# A nanobody against a DUF4440 domain protein

A tyrosine in a loop of the target, a DUF4440 domain-containing protein from Xanthomonadales, meets side chains from the framework, CDR2 and CDR3 of the starting nanobody. Every structure and binding outcome here comes from computation, with nothing measured.

Target sequence: MTTRAEILELERAFWQAMVDQQPTKAAALLPEKASMVSMYGVHHFSPAEYVAMAEQGTARVTGFSFSDEEVFFPIDDVAILTYKVRQNFEVDGKPQEMICFDSTTWAKRDGKWLAAAHTETPAQQGKPA

Starting nanobody: QVQLQESGGGLVQAGGSLRLSCAGSGRTFSIYPIAWFRQAPGKEREFVSSISSDSGSIVYRDSVKGRFTIARDNAANAVYLQMNSLKPEDTAVYYCAAVKVYVDALYWGQGTQVTVSS

Here is the predicted structure of the unmutated complex.
């Protein structure tokens, strides 16, 4: 039985791979079609597309802290994680911080959990990072 | 790194039209969602419009809906903002930005000035 703690470890592994600038490790947690929903609309991407985007050198996550984490399993092979994140990142070398409400839908296929859908909503109205 | 270059700004009379272009380097441009923002003197930068990589998701700020049209041509590595029925309140520096997925971080272009005279 997959537990709440295991799903949280997977989400942290994704974020830590971003902090560590190891996009192939993050992409290993993605299915062939993943989605992102945010104030900028709906976007679909593959692991290869994720790696290509992440290898641009001027915007990177430098730290993160989760709070208010909740996980539920609507069915055994699907986990929905919701959380608040304080994220630190750099754009063109300038540090920034943003607080968001995030969700990730993790789906299990062939014994492996994959981050199928991610949403992010800023805790503050509509301002760009 | 992804590099963005805006063009097409200028001086135009109220009621006129301009077409802005956002050109990107390399094939990685075509996989990014692209957004337009604008910043008037003394004001915060504000969202104008966005388009997903496959053009399937398009968002407009309410004040430009019906006047502005965003489109993309991935073969040309470009996104366009057609601005019709321009008003003096549309005067601003317009920026395009590439949206990093999984987090809401933006890669900004240099900006292009749009000035709408009354």
């Amino acid at each position: 039985m997959t537990t709440r703690a295991e799903i949280l470890e997977l989400e942290r592994a994704f974020w830590q791979a971003m902090v560590d600038q190891q996009p192939t490790k993050a992409a290993a947690l993605l299915p062939e079609k993943a989605s992102m929903v945010s104030m900028y609309g709906v976007h679909h991407f593959s692991p290869a597309e994720y790696v290509a985007m992440a290898e641009q050198g001027t915007a990177r996550v430098t730290g993160f802290s989760f709070s208010d984490e909740e996980v539920f399993f609507p069915i055994d092979d699907v986990a929905i994680l919701t959380y608040k994140v304080r994220q630190n990142f750099e754009v063109d070398g300038k540090p920034q911080e943003m607080i968001c409400f995030d969700s990730t839908t993790w789906a299990k296929r062939d014994g492996k959990w994959l981050a199928a859908a991610h949403t992010e909503t800023p805790a503050q109205q509509g301002k760009p990072a | 790194q992804v590099q963005l270059q805006e063009s097409g700004g200028g001086l135009v009379q109220a009621g006129g039209s301009l077409r802005l272009s956002c050109a990107g380097s390399g094939r990685t441009f075509s996989i990014y969602p692209i957004a337009w923002f604008r910043q008037a003197p003394g004001k915060e930068r504000e969202f104008v419009s966005s388009i997903s990589s496959d053009s399937g998701s398009i968002v407009y700020r309410d004040s430009v809906k019906g006047r502005f049209t965003i489109a993309r041509d991935n073969a040309a590595n470009a996104v366009y903002l057609q601005m019709n029925s321009l008003k003096p309140e549309d005067t601003a520096v317009y920026y395009c930005a590439a949206v990093k997925v999984y987090v809401d971080a933006l890669y900004w272009g240099q900006g292009t000035q749009v000035t709408v005279s009354s």

Numbering runs sequentially along each chain and follows no antibody scheme. The tyrosine is target Y40. Nearby, the binder's CDR3 lies against a largely hydrophobic surface that includes target F14, W15 and M18. Every mutation is made in the binder, and each variant is compared with the working design, the best so far.

## 1. T28->H/Y102->F

For T28->H/Y102->F, predicted binding is lower. In CDR1, histidine trades a hydrogen bond to target Q56 for packing on Q56 and A52. In CDR3, phenylalanine keeps the tyrosine's packing but loses hydrogen bonds to target E11, T104 and H118. Either mutation could be responsible, and neither is kept.

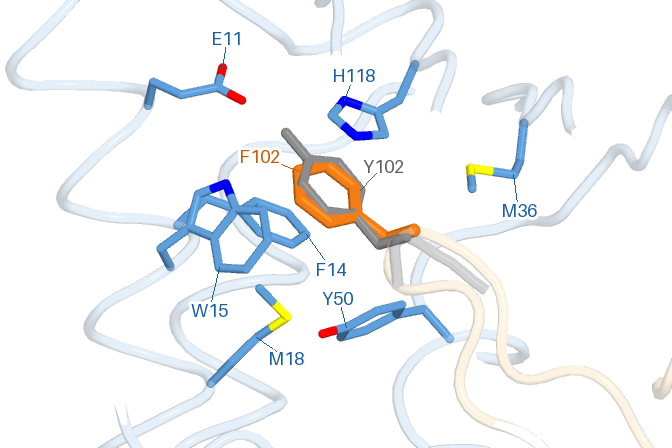
Y102->F near target E11, F14, W15 and H118, with the old side chain gray, the new one orange and target residues blue. In every panel, a dashed line is a polar contact in that particular model; the description keeps to bonds found in a majority of the models.

## 2. Y102->F/D104->S

The computed verdict on Y102->F/D104->S is essentially unaffected binding. Phenylalanine again lacks the hydroxyl that bonds to target E11 and T104. Serine, also in CDR3, replaces a negative charge near target E120 with a hydrogen bond to it. These effects may cancel, and the working design stands.

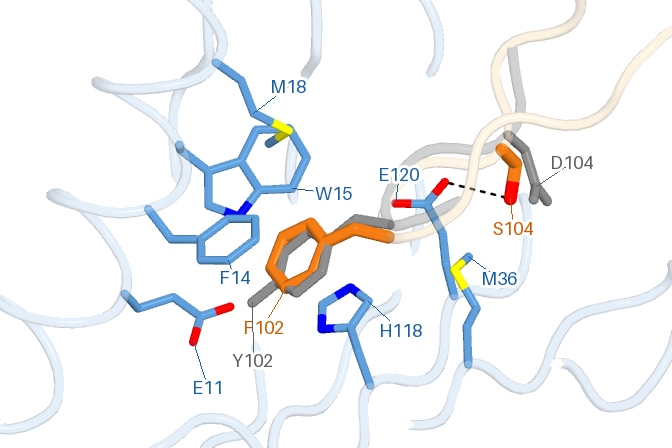
Y102->F/D104->S with target E11, W15, H118 and E120.

## 3. S57->L

Introducing S57->L sharply decreases predicted affinity. The CDR2 serine touches target V42 and hydrogen-bonds to its backbone, which a leucine side chain cannot do. The variant yields no reliable model of the complex, so the cause remains uncertain. Serine stays.

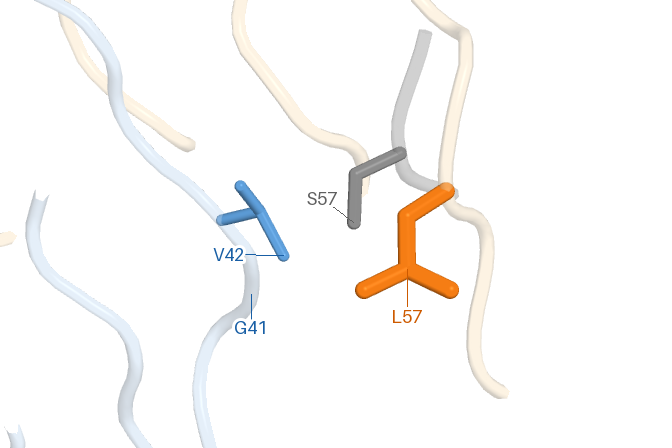
S57->L beside target G41 and V42.

## 4. D104->S

For D104->S alone, predicted binding is higher. Aspartate hydrogen-bonds to target S38 and packs on Y40, but holds its charge close to that of E120. Serine gives up the first two contacts, keeps the backbone bond to E120 and adds a side-chain bond. Relief of repulsion probably explains the gain, which suggests that Y102->F carries a cost in variant 2. D104->S enters the working design.

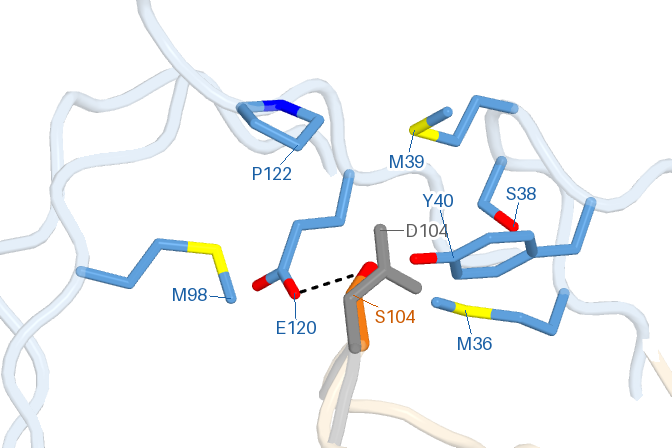
D104->S among target S38, Y40 and E120.

## 5. V101->S

The modelled result of V101->S is much poorer binding. This CDR3 valine packs on target H43, F45, Y50 and M53, whereas serine reaches only F45. A small polar group probably leaves this hydrophobic niche underfilled, and valine is retained.

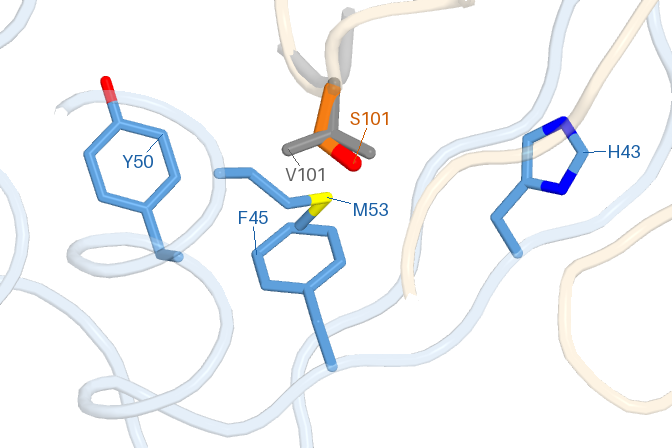
V101->S facing target H43, F45, Y50 and M53.

## 6. T28->R

Introducing T28->R leaves predicted affinity about the same. Threonine now packs on target A52 and Q56, while arginine touches only Q56 and forms no salt bridge. Its charge seems to offer little here, so threonine remains.

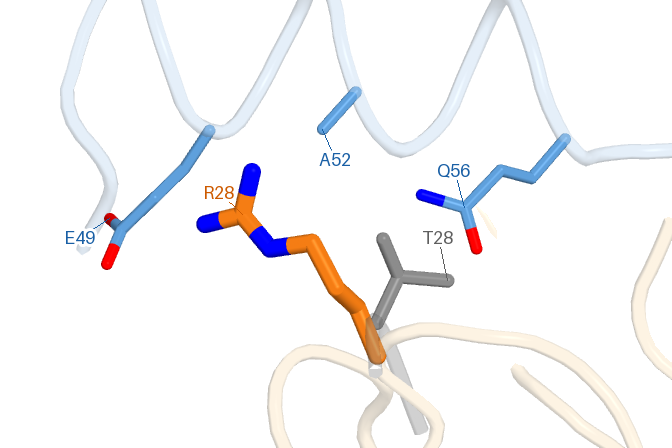
T28->R near target E49, A52 and Q56.

## 7. S104->Y

For S104->Y, computed binding is far lower. Tyrosine packs on target M39, Y40, M98 and P122 and hydrogen-bonds to Y40. However, the side-chain bond to E120 disappears, as does the backbone bond from binder Y102 to target H118. The ring may nudge CDR3 out of place, outweighing its extra contacts. Serine is kept.

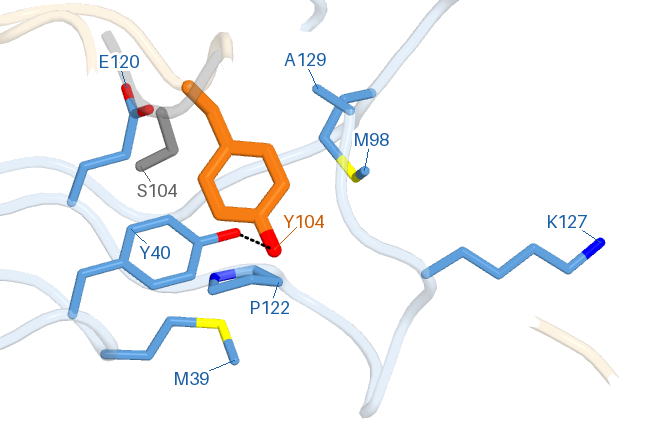
S104->Y among target M39, Y40, M98, E120 and P122.

## 8. Y102->M

The prediction for Y102->M is much poorer binding. Methionine still touches target F14 and H118, but exchanges W15 and M18 for F45 and Y50 and loses all the tyrosine's hydrogen bonds. A flexible chain appears to be a poor substitute for a broad ring in this pocket. Tyrosine stays.

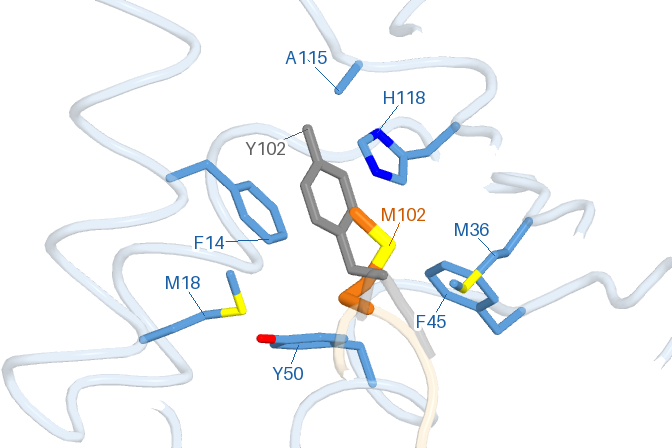
Y102->M with target F14, M18, F45, Y50 and H118.

## 9. I31->L

Introducing I31->L increases predicted affinity. Both CDR1 side chains pack on target E49 and M53, with a backbone bond to H43, so the local contacts do not explain the gain. Elsewhere, binder A35 now touches target Y40 and binder Q1 forms a backbone-to-backbone bond with target Q56, hinting at a subtle change in seating. Leucine joins the working design.

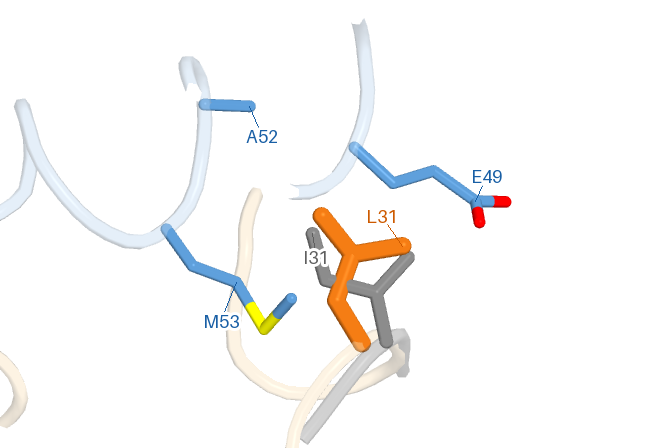
I31->L against target E49, A52 and M53.

## 10. Y102->W

For Y102->W, predicted binding is roughly steady. Tryptophan loses side-chain hydrogen bonds to target E11, T104 and H118, but preserves the backbone bond to H118 and the packing on F14, W15, M18 and H118. It also packs on target T104 and A115, which may compensate as the smaller phenylalanine cannot. The working design keeps tyrosine.

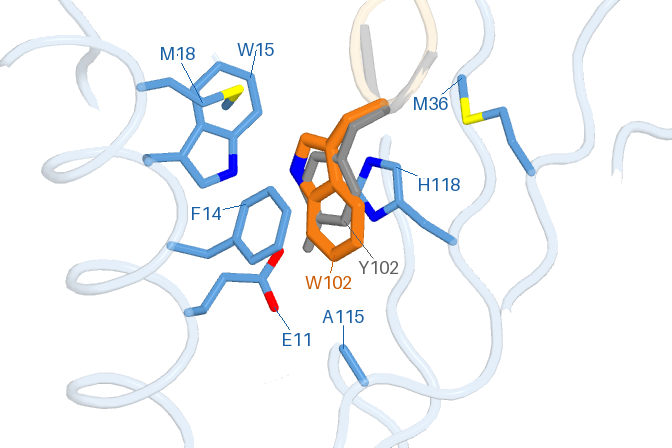
W at binder position 102, replacing Y, among target E11, F14, W15, A115 and H118.

## 11. S52->Y

The computed verdict on S52->Y is much poorer binding. The CDR2 serine only grazes target V42. Tyrosine packs on V42 and H43, but binder S57 loses its bond to the V42 backbone and binder A35 loses contact with target Y40. The added bulk probably pushes CDR2 away, and the mutation is dropped.

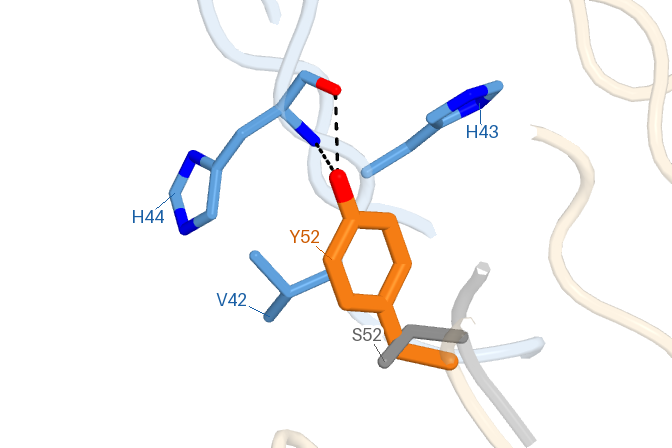
S52->Y beside target V42, H43 and H44.

## 12. L106->I

Introducing L106->I decreases predicted affinity. Leucine in CDR3 spans target Y40 and P128, while isoleucine touches only Y40. Binder K100 also loses its bond to the backbone of target A59. Branching nearer the main chain may shorten the reach of this side chain, so leucine remains.

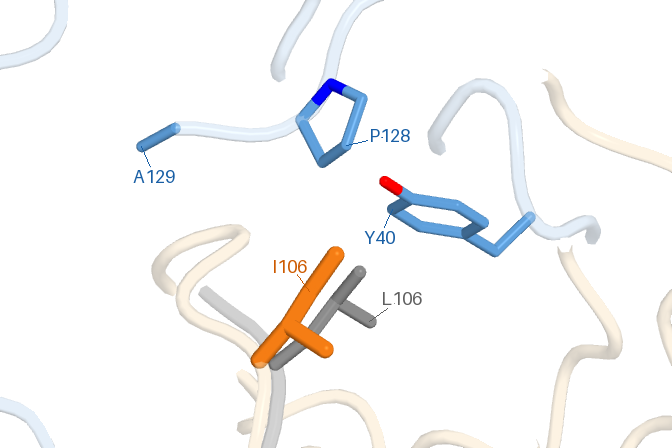
L106->I near target Y40, P128 and A129.

## 13. S50->F

For S50->F, modelled binding is far lower. This CDR2 serine packs on target Y40 and hydrogen-bonds to its backbone. Phenylalanine spreads over Y40, G41 and V42 but forfeits that bond, and binder A35 loses touch with Y40. Crowding and the missing hydroxyl may both contribute. Serine is retained.

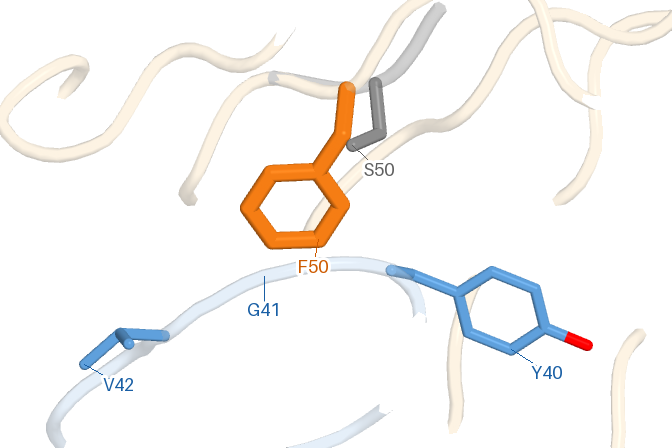
S50->F along target Y40, G41 and V42.

## 14. K100->R

The prediction for K100->R is essentially unaffected binding. Both CDR3 side chains donate a hydrogen bond to the backbone of target A59, so either long, basic residue seems adequate. Lysine stays.

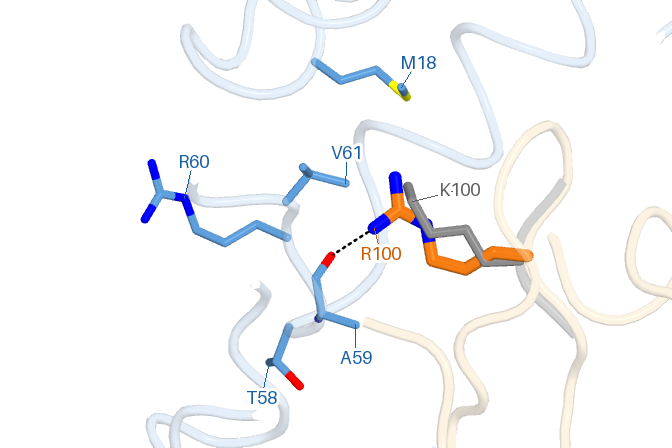
K100->R near target T58, A59 and R60.

## 15. V101->W

Introducing V101->W greatly decreases predicted affinity. Tryptophan keeps target F45, Y50 and M53 but loses H43. Bonds from binder Q1 to target Q56 and from binder Y107 to target A59 also vanish. The niche that serine underfills is probably too tight for an indole, and valine remains.

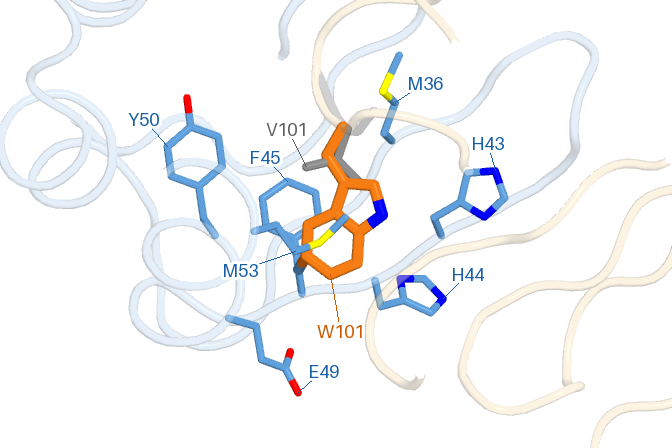
V101->W facing target H43, F45, Y50 and M53.

## 16. A35->I

For A35->I, predicted binding is far lower. Both residues, at the end of CDR1, touch target Y40. With isoleucine, however, binder F47 and S50 lose their packing on Y40, and S50 loses its hydrogen bond too. The larger side chain appears to displace the tyrosine from its cradle, so alanine is kept.

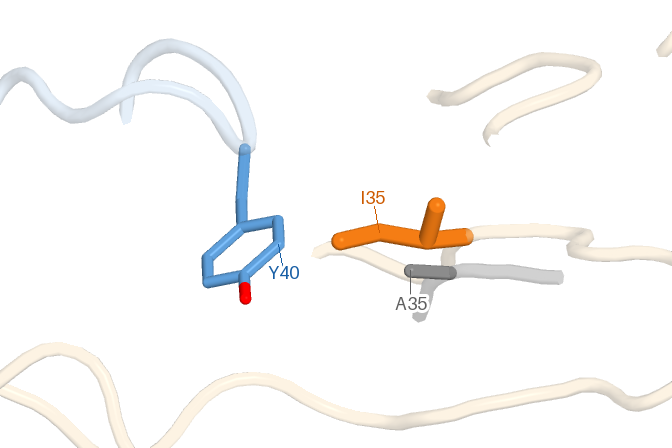
A35->I against target Y40.

## 17. V101->I

The modelled result of V101->I is little change in binding. Like tryptophan, isoleucine keeps target F45, Y50 and M53 and loses H43. Its far milder outcome suggests that size matters more than the H43 contact. Valine stays in the working design.

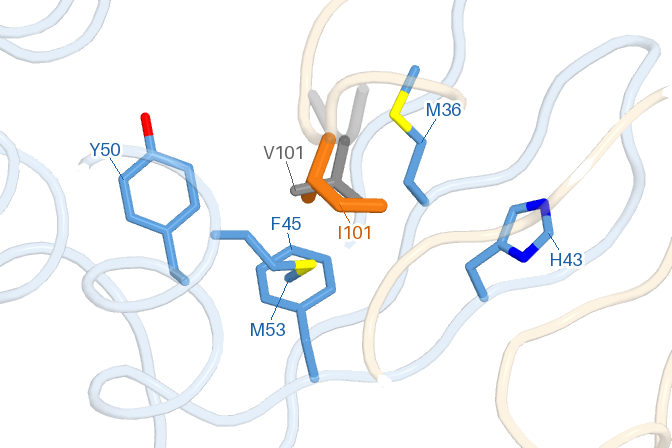
V101->I with target H43, F45, Y50 and M53.

## 18. Y32->F/A105->L

Introducing Y32->F/A105->L increases predicted affinity. In CDR1, phenylalanine gives up a hydrogen bond to the backbone of target M53, keeps its packing there and adds Q56. In CDR3, alanine touches only target F89, whereas leucine also reaches A59 and R60. Broader packing is a plausible cause, though neither mutation can be credited separately. Both are carried forward.

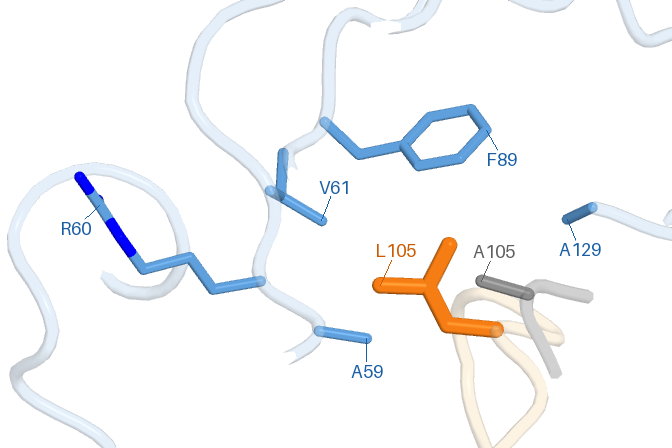
A105->L among target A59, R60, V61 and F89.

## What this target wants from a binder

The best design combines I31->L/Y32->F/D104->S/A105->L. It is predicted to bind far better than the starting nanobody, and its interface is modelled with confidence.

Final nanobody: QVQLQESGGGLVQAGGSLRLSCAGSGRTFSLFPIAWFRQAPGKEREFVSSISSDSGSIVYRDSVKGRFTIARDNAANAVYLQMNSLKPEDTAVYYCAAVKVYVSLLYWGQGTQVTVSS

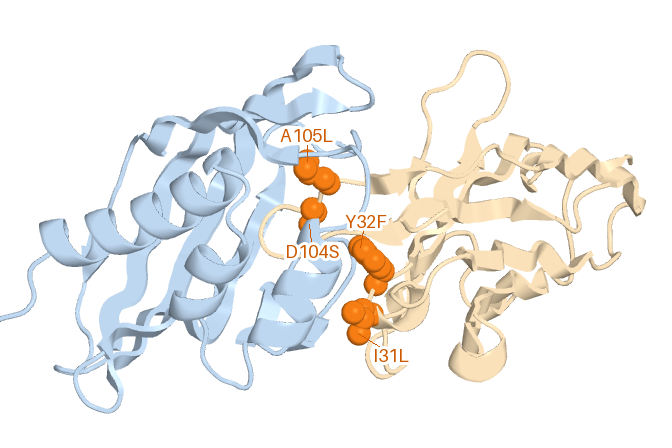
The final complex, with the target pale blue, the binder pale orange and the side chains that differ from the start as orange spheres.

The predictions favor a close-fitting cradle for target Y40, built from binder F37, F47, V99 and L106 together with the small A35 and S50. Serines at binder positions 50 and 57 bond to the target backbone, and position 52 also does better small.

In CDR3, they favor valine or isoleucine at 101, tyrosine or tryptophan at 102 in the pocket lined by target F14, W15 and M18, and a small, neutral hydrogen-bonding residue at 104 beside target E120. Lysine and arginine serve about equally at 100. Leucine is preferred to isoleucine at both 31 and 106, while F32 and L105 are supported only as a pair.

The changes to avoid, by these models, are added bulk at binder positions 35, 50, 52, 57 and 104, a negative charge at 104, a small polar or very large residue at 101, and loss of the aromatic ring at 102. Extra contacts at one position tend not to pay when they cost the hydrogen bonds around it.